Side-chain replacements in a minibinder against a HicB-like antitoxin

The target is a HicB-like antitoxin of toxin-antitoxin system domain-containing protein.

Target sequence: MKYKYRILIEKDENGIYIASCPALQGCYSQGDTVDEALQNIKDAIQLHIEARQALGEPIPIEILIEEVEVVV

Starting minibinder: QRRYAGIFAAVRRDIDPSGRLSSVWMVASVDVTDRVLEALARRIVYEVLAEARRDHPDIEAVLVFINIRRSSGERRNASISWINDEEPEFRLR

Predicted structure:
């Protein structure tokens, strides 16, 4: 079964990349590069899905993610 | 910063909305063998479970993700999961 989730990538004050999966609460990873963070979050997503399936919990469906422009 | 087995530092902790799934992200700079790493991870997951259950008694799954950096510069990624009282599953990449 394939699941597709959008990943938010941030860079912290120490230059470490943080990946998060907004659809899965608590699903984070980090890496010294974007590619490392992305690879690590794939592993985290897999385990989050497996855990939820084993618990009989619904797998969150990705909701719409939008960009908005603000003028200050 | 909470340390586990004296070498793993927890960076993030989270409880899912159901209150039944705990996830913890750890880092370690160690040169232990894969066998020792697995043994430590299998001990740690029960410590994380006990700590999570103090505030969230309905926890039935624990996921621990470990970023490892060896002194050589080598990076490894491990996980240990405990789900539904089953034998913990260790993975190493």
């Amino acid at each position: 079964m394939k699941y597709k989730y959008r990943i938010l990538i941030e860079k912290d004050e120490n230059g470490i990349y943080i990946a998060s999966c907004p659809a899965l609460q608590g699903c984070y990873s980090q890496g010294d590069t974007v590619d490392e963070a992305l690879q690590n979050i794939k592993d985290a997503i897999q385990l989050h899905i497996e855990a939820r399936q084993a618990l009989g919990e619904p797998i969150p469906i990705e909701i719409l993610i939008e960009e908005v422009e603000v003028v200050v | 910063q909470r340390r586990y087995a004296g070498i793993f530092a927890a960076v993030r902790r989270d409880i899912d909305p159901s209150g039944r799934l705990s996830s913890v992200w750890m880092v370690a700079s160690v040169d232990v063998t894969d066998r020792v790493l697995e043994a430590l991870a299998r001990r740690i997951v029960y410590e994380v479970l006990a700590e999570a259950r103090r505030d969230h008694p309905d926890i039935e799954a624990v996921l621990v993700f470990i970023n490892i950096r060896r002194s050589s510069g080598e990076r490894r990624n491990a996980s240990i999961s405990w789900i539904n009282d089953e034998e913990p599953e260790f993975r190493l990449r």

All structures and binding effects here are model predictions, and experiments might show something different.

The first mutant carries R69Q, in the binder's third strand. Neither it nor the starting design is predicted to be the better binder. R69 forms a salt bridge with D32 in a target loop, while glutamine finds no lasting partner, so this charge pair appears dispensable. The starting sequence remains the working design.

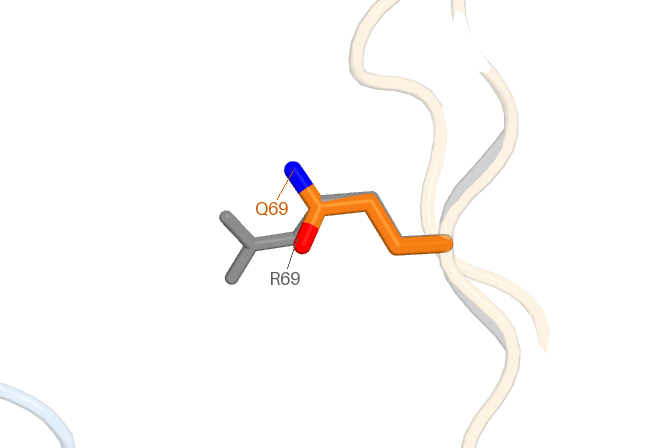
R69Q, with the old binder laid onto the new pose and no target residue near enough to draw; close-ups show old side chains gray, new ones orange and target residues blue. Each close-up shows one of several predicted models, with close polar atoms joined by dashes; the discussion ignores those that don't recur across predictions.

N67S, in the same strand, is predicted to be neutral for binding. Asparagine only grazes target Q30, and the shorter serine settles against it without evident benefit. N67 stays.

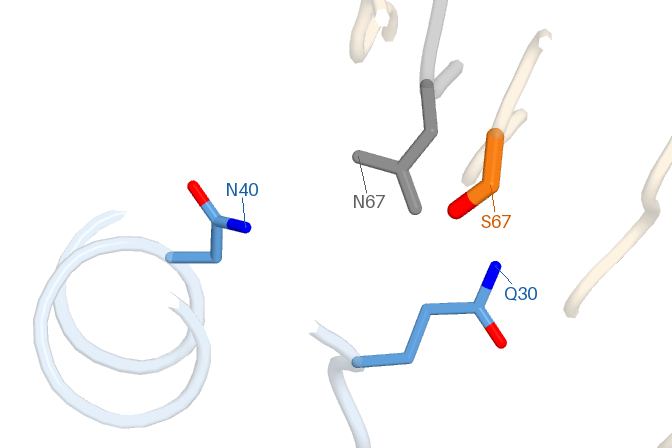
N67S, with target Q30 and N40.

The model estimates that F65V, also in the third strand, boosts binding. Phenylalanine lies against A44, L47 and H48 on the target's helix, whereas valine reaches only A44. Elsewhere, binder V27 now meets target Q30, binder N67 hydrogen bonds to that residue's backbone, and binder N77 meets target N40. Removing the bulky ring may let the binder's strands sit closer to the target. This mutant becomes the working design.

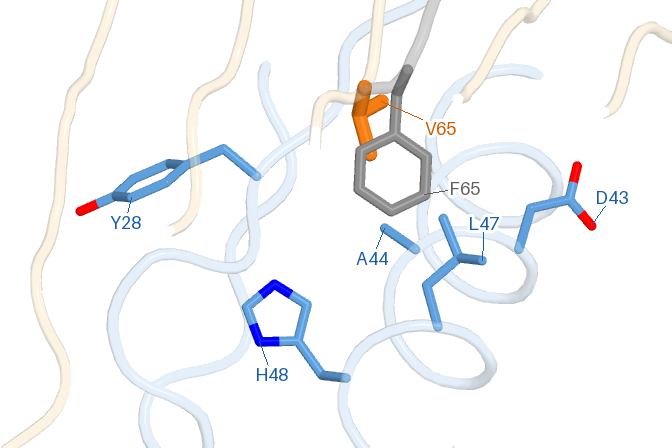
F65V, with target Y28, D43, A44, L47 and H48.

Predicted binding after W25Y, in the second strand, is weaker. Tryptophan covers target I18 and the strand running through Y28, S29 and Q30. Tyrosine adds a hydrogen bond to Q30 but gives up I18, and binder V27 loses touch with Q30. The broader ring probably covers this surface better, and W25 is kept.

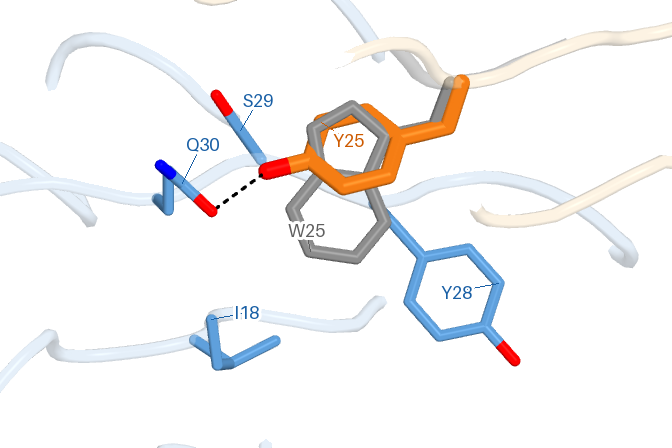
W25Y, with target I18, Y28, S29 and Q30.

With I15F, in the first strand, the binder is expected to hold the target just as firmly. Either residue hydrogen bonds to target Q25 through the backbone, which may explain the indifference to side chain. The working design is unchanged.

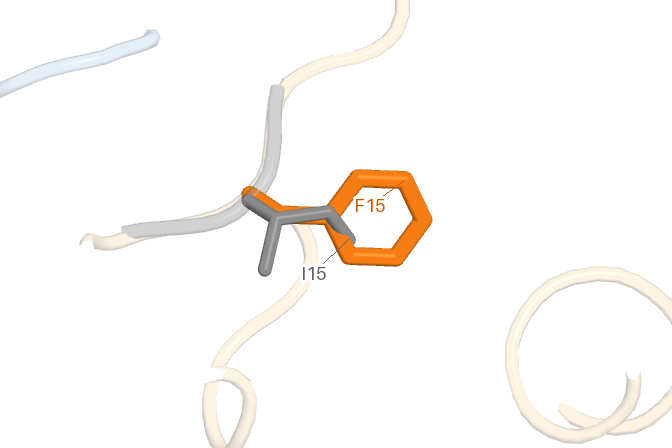
I15F, with no target residue near enough to draw.

Between the working design and its R12M mutant, the predicted better binder is the working design. R12, in the first strand, rests against target Y28 and hydrogen bonds to it. Methionine keeps only the packing, and new hydrogen bonds elsewhere, including binder D14 to target Q25, bring no net gain. A nonpolar side chain may suit this position poorly.

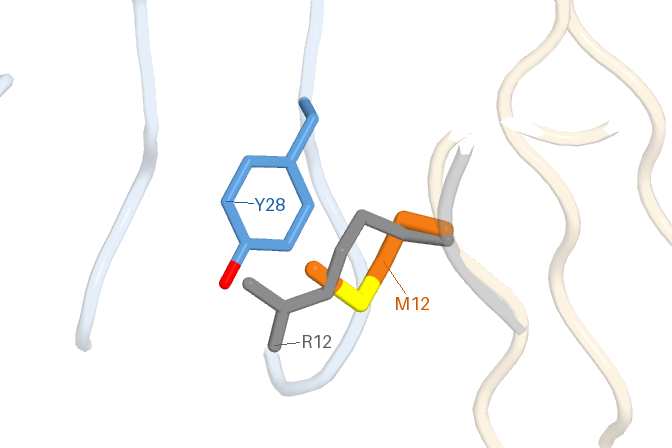
R12M, with target Y28.

R12N is computed to be neutral for binding. Like methionine, asparagine touches target Y28 without the hydrogen bond, and binder D14 again bonds to target Q25. The lost bond alone therefore cannot explain the methionine result, and polarity may matter more. R12 stays.

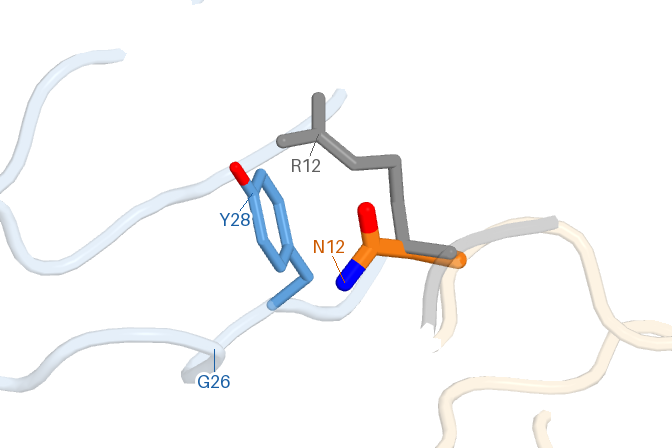
R12N, with target G26 and Y28.

By the model's estimate, R93S, at the binder's C-terminus, diminishes binding. Arginine hydrogen bonds to N40 and forms a salt bridge with D43, both on the target's helix. Serine retains only a hydrogen bond to D43, suggesting that reach and positive charge both count here. The replacement is dropped.

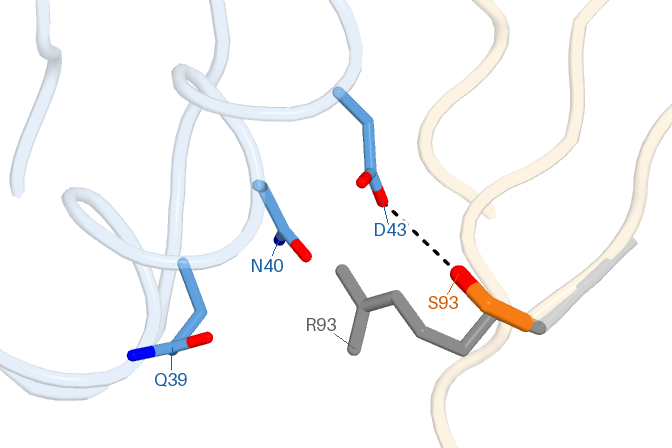
R93S, with target Q39, N40 and D43.

Binding after S23Y, in the second strand, is predicted to be much weaker. Serine fits against G26 in a target loop and hydrogen bonds to its backbone. The mutant yields no reliable bound structure, plausibly because so close an approach leaves no room for a ring. S23 is retained.

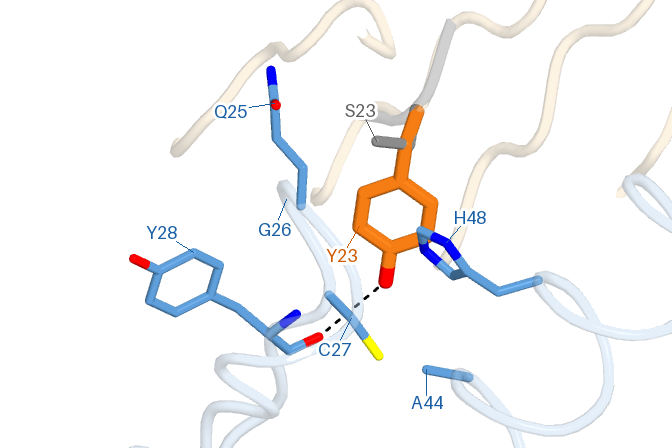
S23Y, with target Q25, G26, C27, Y28, A44 and H48.

With R91W, in the fifth strand, the modelled binder holds the target less firmly. Both side chains lie against L47 on the target's helix, but only arginine pairs with nearby E50. An aromatic surface seems a poor exchange for that salt bridge, so R91 stays.

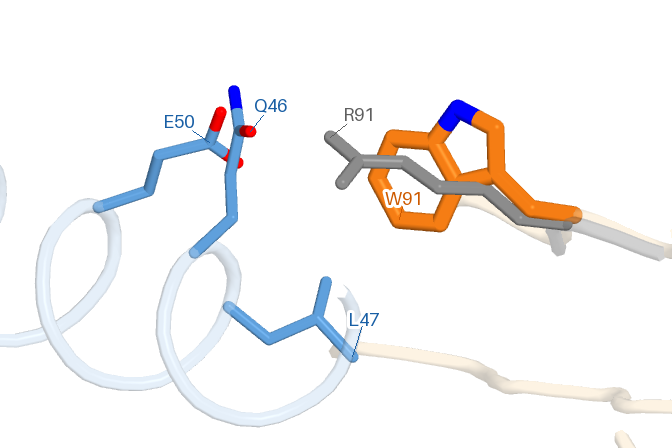
R91W, with target Q46, L47 and E50.

Comparing the R12K mutant with the working design, the model favors neither. Lysine leans on target Y28 without arginine's hydrogen bond. Its tolerance, like that of asparagine, fits a preference for polar residues here, charged or not. The working design keeps R12.

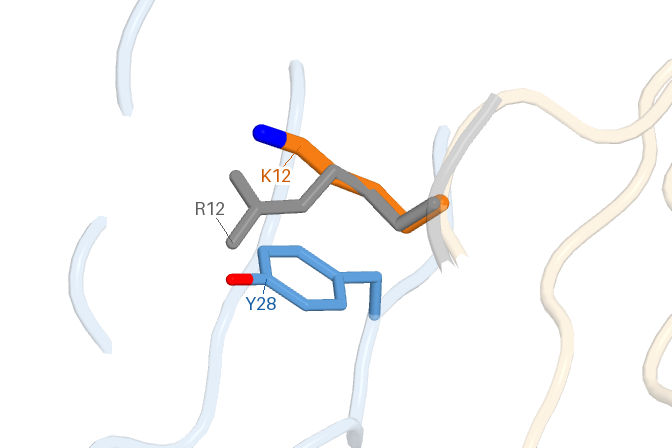
R12K, with target Y28.

R93H is predicted to be strongly unfavorable for binding. Histidine is shorter than arginine and mostly uncharged, so it is unlikely to reproduce the links to target N40 and D43. The complex cannot be modelled with confidence, leaving no contacts to explain why it fares worse than serine. R93 is kept.

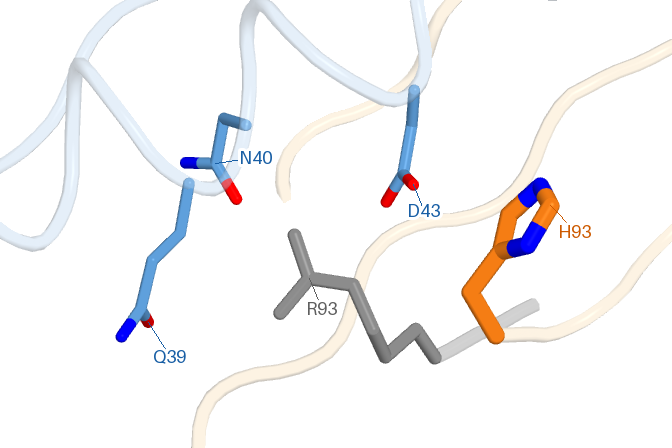
R93H, with target Q39, N40 and D43.

The model estimates that L21I, in the second strand, improves binding. Leucine touches A51 and R52 near the end of the target's helix, whereas isoleucine touches R52 and L55. Binder E60 replaces A61 against target L55, binder D14 replaces I15 in hydrogen bonding to target Q25, and binder R91 leaves target L47. Isoleucine's branching may suit the helix end better, though these mixed changes single out no cause. The mutant becomes the working design.

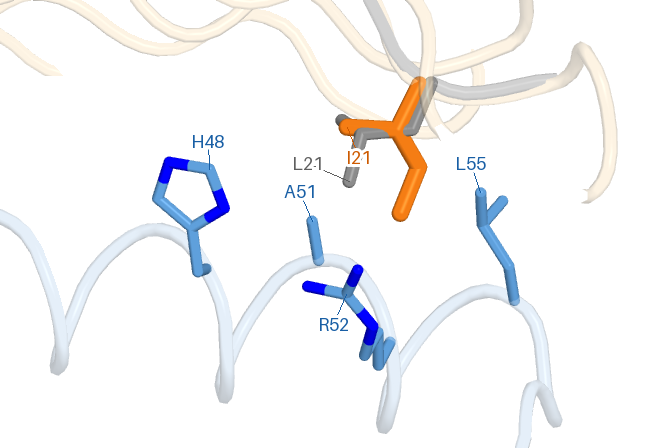
L21I, with target H48, A51, R52 and L55.

Predicted binding after R69Q, made in this new background, is about the same. The salt bridge to target D32 again disappears, as does the one between binder R75 and target E36. Charge pairing with this acidic patch seems to add little. The replacement is not adopted.

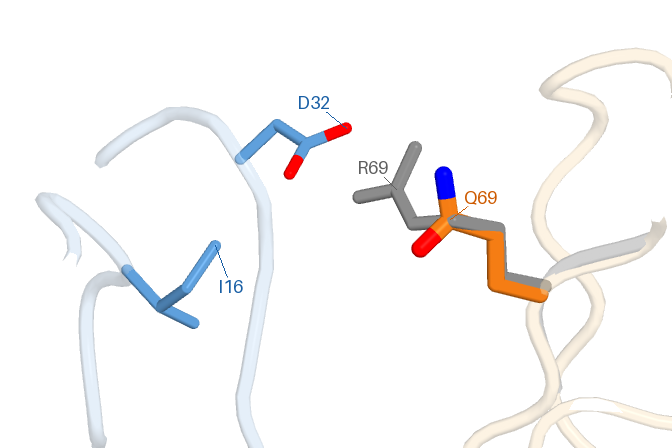
R69Q, with target I16 and D32.

With V27S, in the second strand, the binder is expected to grip the target less firmly. Valine rests against target Q30, while serine hydrogen bonds to it. Such a bond must compete with water and may be worth less than valine's packing. Serine is also a poorer strand former. V27 stays.

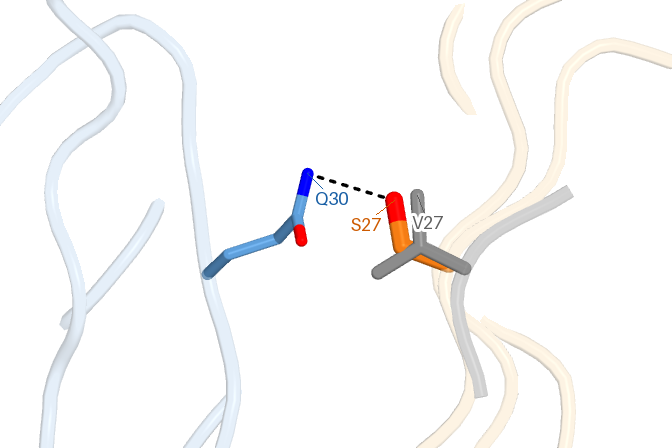
V27S, with target Q30.

Of the working design and the L63H mutant, the working design is by far the better predicted binder. L63, in the third strand, nestles among L47, H48 and A51 on the target's helix. With histidine, the model finds no convincing placement for the binder, probably because a rigid polar ring suits this largely nonpolar patch badly. L63 is retained.

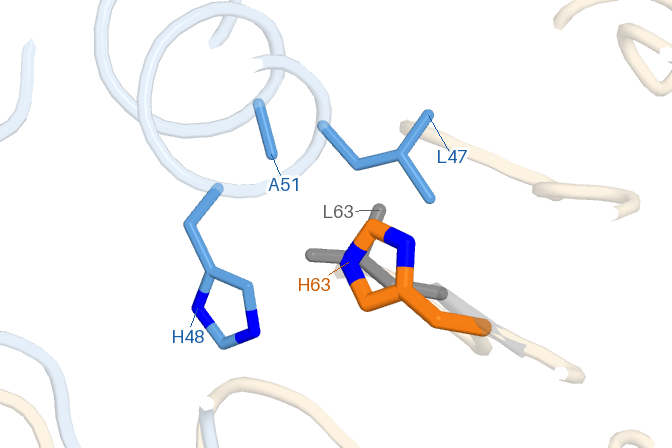
L63H, with the mutant laid onto the earlier design's pose beside target L47, H48 and A51.

R75N, in the fourth strand, is predicted to be favorable for binding. Arginine lies against target D32 and E36 and forms salt bridges with them, while asparagine hydrogen bonds to the same residues. A short amide may engage these acids at less cost in side-chain freedom. This mutant becomes the working design.

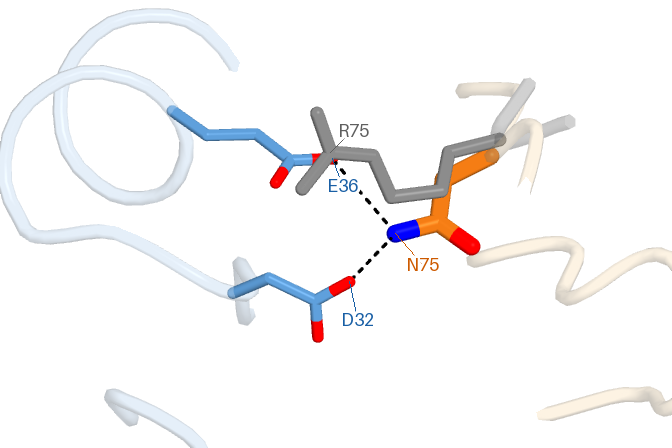
R75N, with target D32 and E36.

The model estimates that V27S, applied to the design carrying N75, reduces binding. Packing against target Q30 again gives way to a hydrogen bond, supporting the inference that nonpolar contact serves better here. V27 is kept.

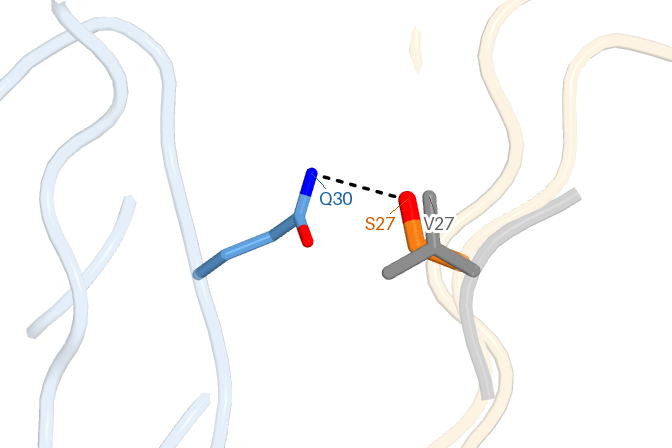
V27S in the N75 background, with target Q30.

The best design overall carries F65V, L21I and R75N. It is predicted to bind far better than the starting design, with a confidently modelled interface.

Final minibinder: QRRYAGIFAAVRRDIDPSGRISSVWMVASVDVTDRVLEALARRIVYEVLAEARRDHPDIEAVLVVINIRRSSGENRNASISWINDEEPEFRLR

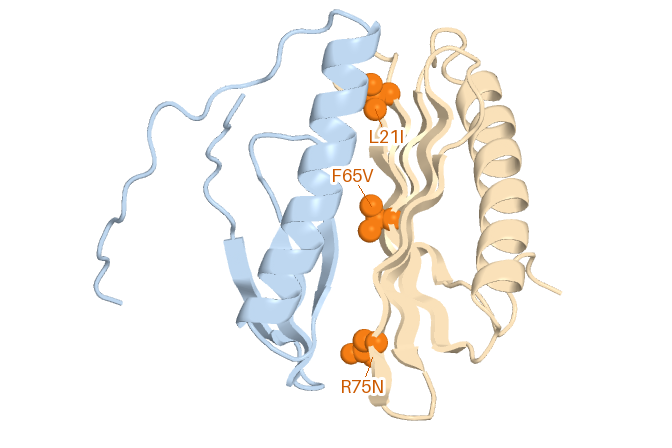
The final complex, with the target pale blue, the binder pale orange and side chains that differ from the start as orange spheres.

Along this target's helix, the predictions favor aliphatic binder side chains of modest size: valine at 65 against target A44, leucine at 63 against L47, H48 and A51, and isoleucine at 21 against R52 and L55. Over the target's Y28 to Q30 strand, they favor the broad ring of binder W25 and the nonpolar contact of V27, with small S23 beside the backbone of target G26.

Among polar contacts, the predictions favor binder R91 opposite target E50 and binder R93 opposite target N40 and D43, but neutral asparagine at 75 for target D32 and E36. Binder positions 15, 67 and 69 tolerate the replacements tried, and position 12 accepts polar alternatives. They disfavor tyrosine at 23 and histidine at 63 or 93 most strongly, and also count against methionine at 12, phenylalanine at 65, tryptophan at 91, serine at 93, and trading packing for a hydrogen bond at 25 or 27.